The target is small ribosomal subunit protein uS10 from Mycoplasmatota.

Target sequence: MSKINIKLKAFEHEQLDFAAKKIVEIAQKNNVKFSGPVAVPTRRHVVTILRSVHINKTSREQFEARVHQRIVTLINADAKTLDQIRRFEFPAGVQISEIKQSK

Starting minibinder sequence: SPDENVPVVFISKEDDPDDLIMLLRFVLKRFVEKGEPLGMFRGFKRAVEQEREKFRKSKKLSKEKREETVRDFLEIEFRTQKVVERKERELNQ

The two are predicted to dock like this:
Amino acid sequence: MSKINIKLKAFEHEQLDFAAKKIVEIAQKNNVKFSGPVAVPTRRHVVTILRSVHINKTSREQFEARVHQRIVTLINADAKTLDQIRRFEFPAGVQISEIKQSK
Amino acid sequence: SPDENVPVVFISKEDDPDDLIMLLRFVLKRFVEKGEPLGMFRGFKRAVEQEREKFRKSKKLSKEKREETVRDFLEIEFRTQKVVERKERELNQ
């Protein structure tokens, strides 16, 4: 029995829910058992960009957003199912990471 | 000059590569929408390359995660380069 945790991150709830739904649909189509999607606490994330526009001037811009997260767990997923998920074109705002677990 | 490489430095308190990748994609979109000059995109591409090298050397990531992260940075660099090429063509017309 193997479990693979798929963590989904997005700035918008709708994109995240769409991505989670698609992963579940792929798992169902391939008869792979799954659990979730489970909501993970939202994180506030910030990147600061420093740029120099002129010799004596430096400007600072901050980009921040709330990052929403979901986890979908696949149970005994085969390589075909994982490949289909990796190849699926999710909305640009969704970041997917895969965490392998062994039983 | 608007065509000069603009020095760009990223400062982040988070080392999570997935979060950084998400924010860099968002920033690129905003720069395109804002109509930033050619030099800004060249500087942005350079800054992304520097971040990619930090994660390429990272001991904190598994080999698989490191490779995935590098691919995501390269995708952002590729998209940025396409913007650079488009703006260069516009200047030559």

All structures and binding outcomes described here are computed predictions, not experimental measurements.

The first candidate has methionine in place of Val27, a residue of the binder's first helix that rests against target Ile49 and Phe63. Predicted binding is essentially unchanged, and the starting design remains the reference. Methionine keeps these contacts and also reaches target Val47, without evident benefit.

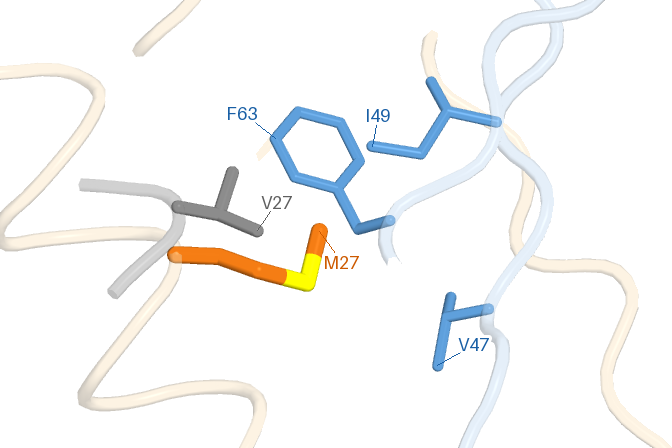
Methionine (orange) in place of Val27 (gray), with target Val47, Ile49 and Phe63 in blue. Each close-up shows one of several predicted models, with close polar atoms joined by dashes; a bond that most other predictions lack is treated as absent in the text.

Glutamine in place of Val9 alters the binder's strand where its backbone hydrogen-bonds to that of target Leu50. This candidate is a better predicted binder and becomes the reference. The backbone bond persists, while binder Arg30 gains contact with target Phe63 and binder Asp18 loses its bond to target Ser97. These shifts do not clearly explain the gain.

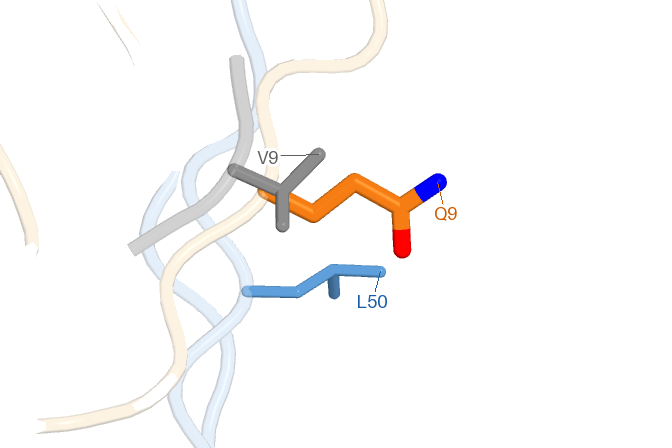
Glutamine in place of Val9, beside target Leu50.

The next candidate combines arginine in place of Phe31, which touches target Ile49 and Phe63, with lysine in place of Glu36, which forms a salt bridge with target Arg51. It is a poorer predicted binder and cannot be placed reliably on the target. Charge on a nonpolar patch or repulsion from target Arg51 could be responsible.

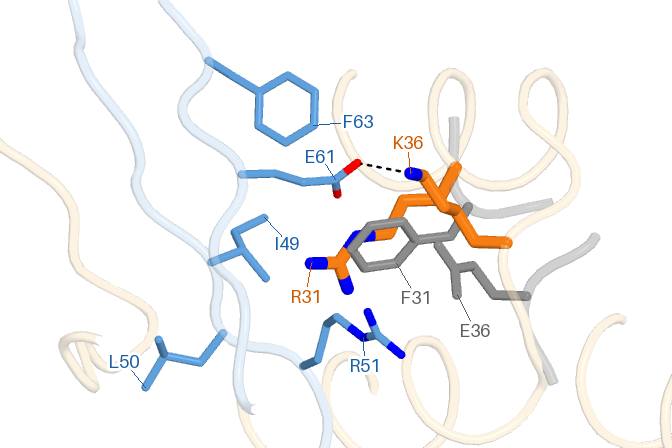
Arginine in place of Phe31 and lysine in place of Glu36, with target Ile49, Arg51, Glu61 and Phe63.

Isoleucine in place of Glu14 changes a binder loop residue that only grazes target Arg43. The result is a far better predicted binder and the new reference. Isoleucine lies against target His45, suggesting that nonpolar packing is worth more here than a loosely engaged charge.

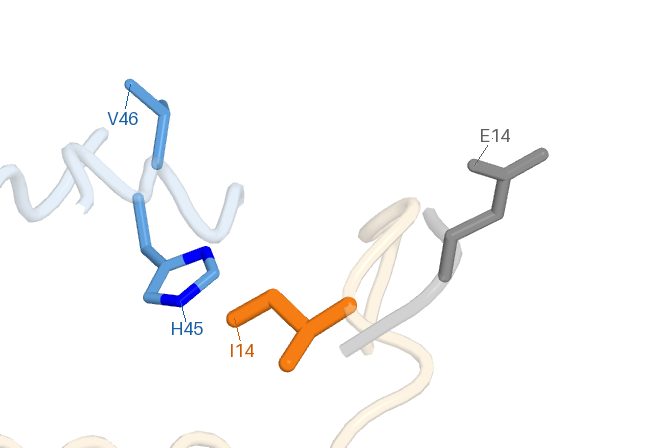
Isoleucine in place of Glu14, with the old binder overlaid on the new pose, near target His45 and Val46.

Leucine in place of Val6, a loop residue touching target Arg51, comes with glutamate in place of Asp19 in the first helix. The aspartate forms salt bridges with target Lys9 and Arg43, hydrogen-bonds to His45 and touches Val67. Together the edits give a poorer predicted binder. Glutamate retains those partners, but leucine only brushes the target, and binder Val27 loses target Ile49. Looser packing may be the cause, though neither edit is isolated.

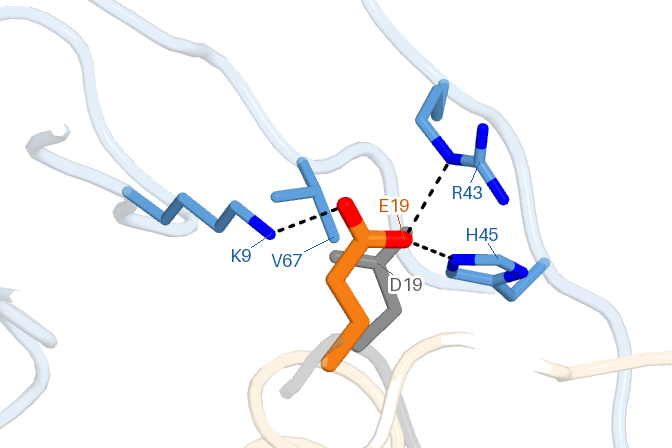
Glutamate in place of Asp19, with target Lys9, Arg43, His45 and Val67.

Another candidate has lysine in place of Val6, next to target Arg51, and glutamine in place of Asp18, a helix residue hydrogen-bonded to target Gln95. It is a poorer predicted binder than the reference. Lysine shifts to target Ser52, glutamine bonds to target Ser97, and binder Pro7 loses its backbone bond to Ser52. The strand pairing may be fraying at this end.

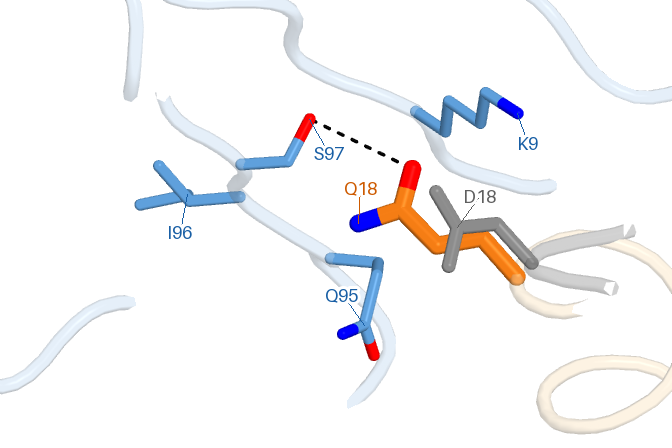
Glutamine in place of Asp18, with target Lys9, Gln95 and Ser97.

Asparagine in place of Lys34 changes a first-helix residue that forms a salt bridge with target Glu61. The edit makes a poorer predicted binder. The shorter, neutral side chain finds no lasting partner, so the missing charge pair is a likely cause, although binder Val27 also loses target Ile49.

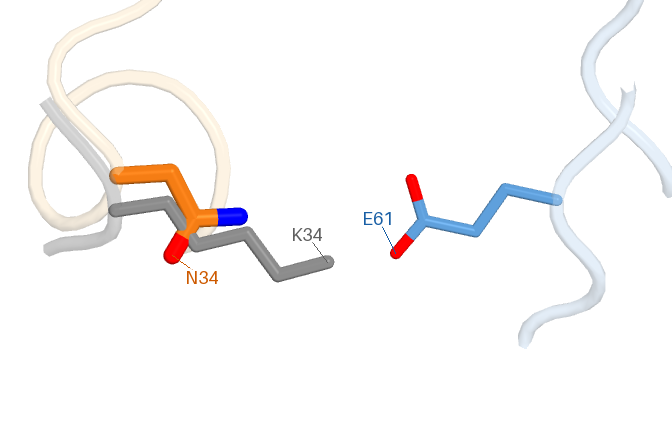
Asparagine in place of Lys34, near target Glu61.

Glutamate in place of Pro7, a strand residue paired with target Ser52, accompanies valine in place of Leu23, a helix residue against target His45 and Val47. This is a better predicted binder, and both edits enter the reference. The backbone bond to Ser52 survives, valine keeps only Val47, and binder Glu4 now touches target Val53 and hydrogen-bonds to His54. The extended interface may account for the gain, which cannot be assigned to either edit.

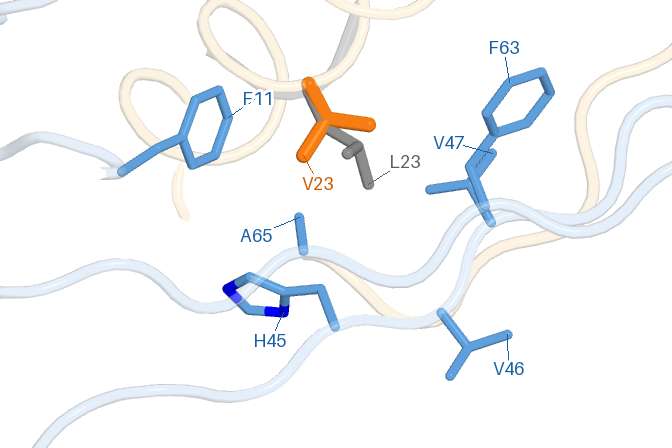
Valine in place of Leu23, with target Phe11, His45, Val47 and Phe63.

Leucine in place of Phe26 removes a first-helix ring that sits against target Phe11 and Phe63. The candidate is neither a better nor a poorer predicted binder, and the reference stands. Leucine touches only Phe11, so the ring appears dispensable.

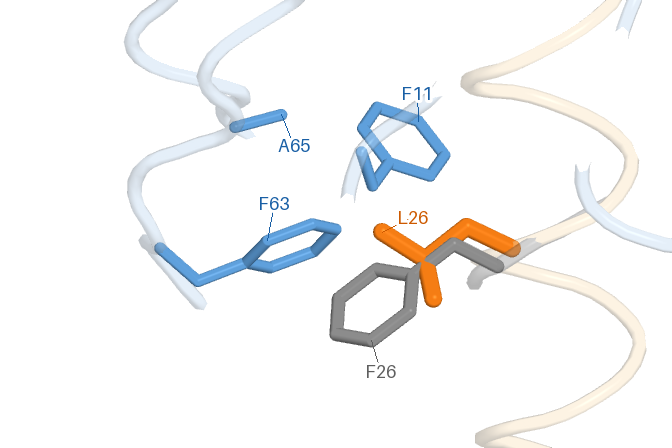
Leucine in place of Phe26, with target Phe11, Phe63 and Ala65.

Lysine in place of Glu7, paired with target Ser52, is combined with isoleucine in place of Met40, which meets target Arg51 from the second helix. Predicted binding stays about level, and neither edit is kept. Both contacts remain, and the charge reversal is probably tolerated because position 7 bonds through its backbone.

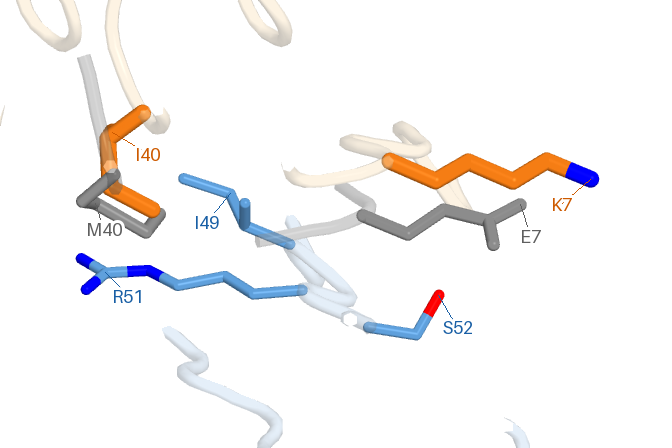
Lysine in place of Glu7 and isoleucine in place of Met40, with target Ile49, Arg51 and Ser52.

Glycine in place of Ile14 removes a loop side chain that now touches target His45 and Val47. A far poorer predicted binder results. Glycine makes no stable contact, and binder Asp19 loses its hydrogen bond to target His45 and its contact with Val67. Isoleucine may therefore both cover this surface and steady nearby interactions.

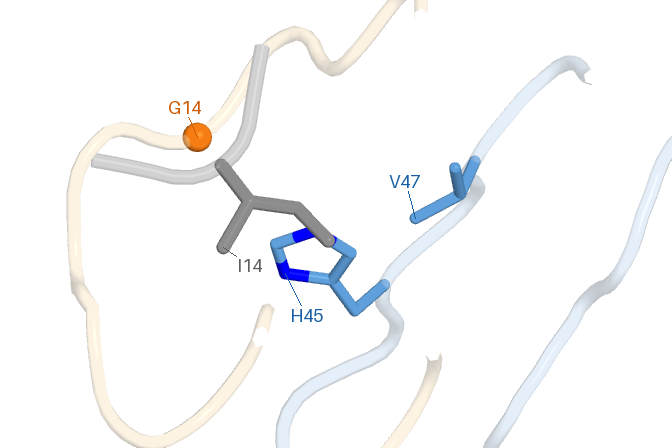
Glycine in place of Ile14, with target His45 and Val47.

Leucine in place of Phe26, against target Phe11 and Phe63, is next paired with valine in place of Met40, against target Arg51. The candidate is a comparable predicted binder, leaving the reference unchanged. Both new residues keep those partners, suggesting that smaller nonpolar side chains suffice.

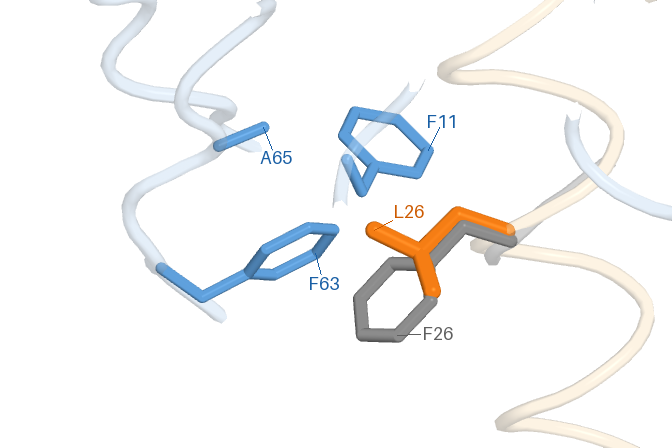
Leucine in place of Phe26, beside target Phe11, Phe63 and Ala65.

Phenylalanine in place of Glu7, on the strand beside target Ser52, comes with tyrosine in place of Asp19, the charge partner of target Lys9 and Arg43. The pair yields a far poorer predicted binder. Its position on the target is too uncertain to assign contacts, but removing the charge at position 19 is a plausible cause.

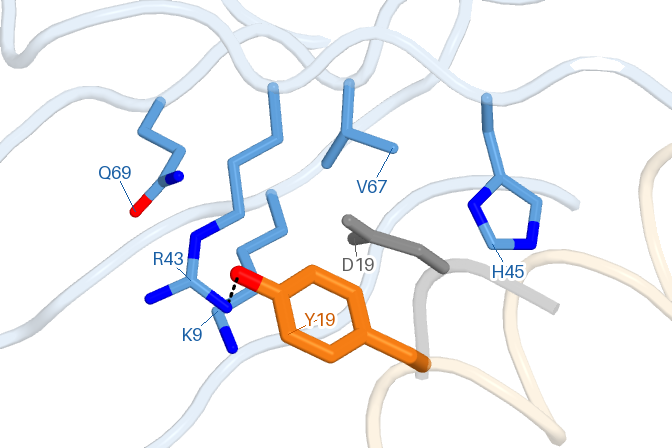
Tyrosine in place of Asp19, with target Lys9, Arg43, His45, Val67 and Gln69.

Serine in place of Asp72 alters a third-helix residue hydrogen-bonded to target Gln95. Predicted binding hardly moves, and the edit is not retained. Serine has no persistent target contact, which implies that the bond contributes little.

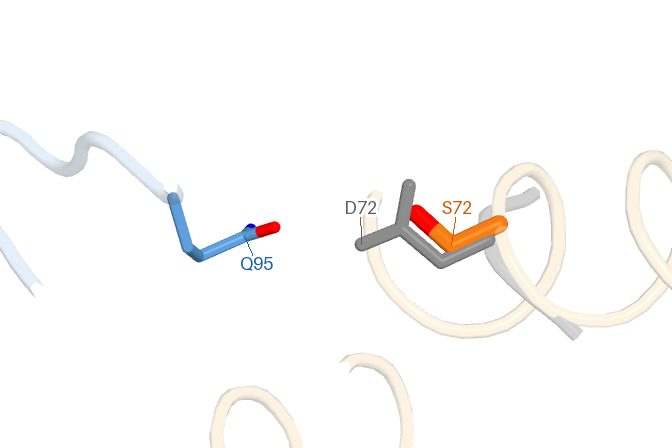
Serine in place of Asp72, near target Gln95.

Tyrosine in place of Ile14 puts an aromatic ring where the binder's loop meets target His45 and Val47. This candidate is a far poorer predicted binder. Tyrosine keeps His45 but not Val47, and binder Asp19 loses target Val67. The site seems to need isoleucine's compact, branched shape more than bulk.

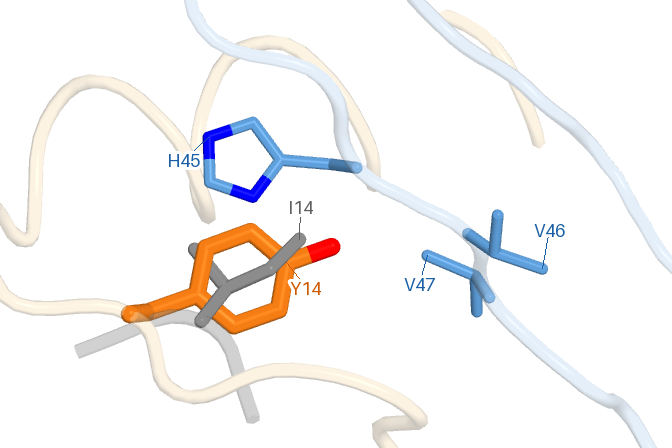
Tyrosine in place of Ile14, with target His45, Val46 and Val47.

Tyrosine in place of Asp19, now alone, changes the residue bonded to target Lys9, Arg43 and His45. The edit produces a far poorer predicted binder. The ring lies against these residues and hydrogen-bonds to target Gln69, but the salt bridges and His45 bond vanish, as does the bridge from binder Asp16 to target Lys9. Packing apparently cannot replace negative charge here.

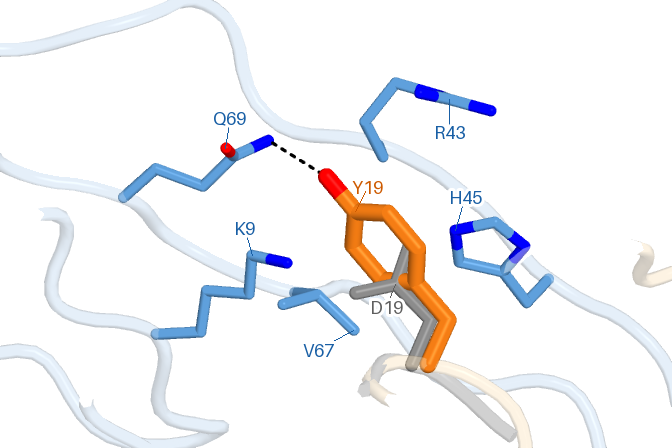
Tyrosine in place of Asp19, among target Lys9, Arg43, His45, Val67 and Gln69.

Isoleucine in place of Ser12, a loop residue touching target Val47, accompanies methionine in place of Val27, which touches target Ile49 and Phe63. The combination is a better predicted binder and becomes the reference. Isoleucine stays on Val47, methionine meets Val47 and Phe63, and binder Val23 moves to target Phe11 and Phe63, while binder Glu4 loses its contacts. Fuller nonpolar packing is the likely benefit. Methionine alone was neutral, which points toward isoleucine, but that comparison used an earlier reference.

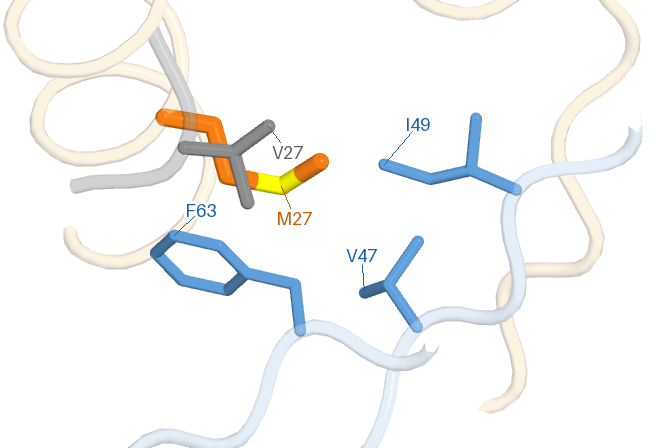
Methionine in place of Val27, with target Val47, Ile49 and Phe63.

This candidate is the best overall and a far better predicted binder than the start, with a confidently modelled interface. It carries the new residues Glu7, Gln9, Ile12, Ile14, Val23 and Met27.

Final sequence: SPDENVEVQFIIKIDDPDDLIMVLRFMLKRFVEKGEPLGMFRGFKRAVEQEREKFRKSKKLSKEKREETVRDFLEIEFRTQKVVERKERELNQ

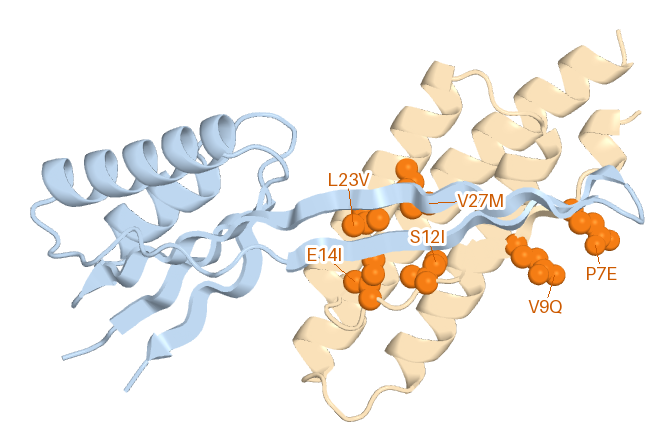
The final complex, with the target pale blue, the binder pale orange and side chains that differ from the start as orange spheres.

The predictions favor a binder whose strand positions 7, 9 and 11 pair through the backbone with target Ser52, Leu50 and Thr48. Position 7 accepts either charge, and glutamine is preferred to valine at 9. The strongest preferences are for isoleucine at 14, against target His45, and aspartate at 19, beside target Lys9 and Arg43. Nonpolar side chains at binder positions 12, 22, 23, 26, 27 and 31 cover target Phe11, Val47, Ile49 and Phe63, and there is some latitude at 26, 40 and 72. The predictions disfavor glycine, tyrosine or glutamate at 14, tyrosine at 19, asparagine in place of Lys34, and positive charges introduced together at 31 and 36.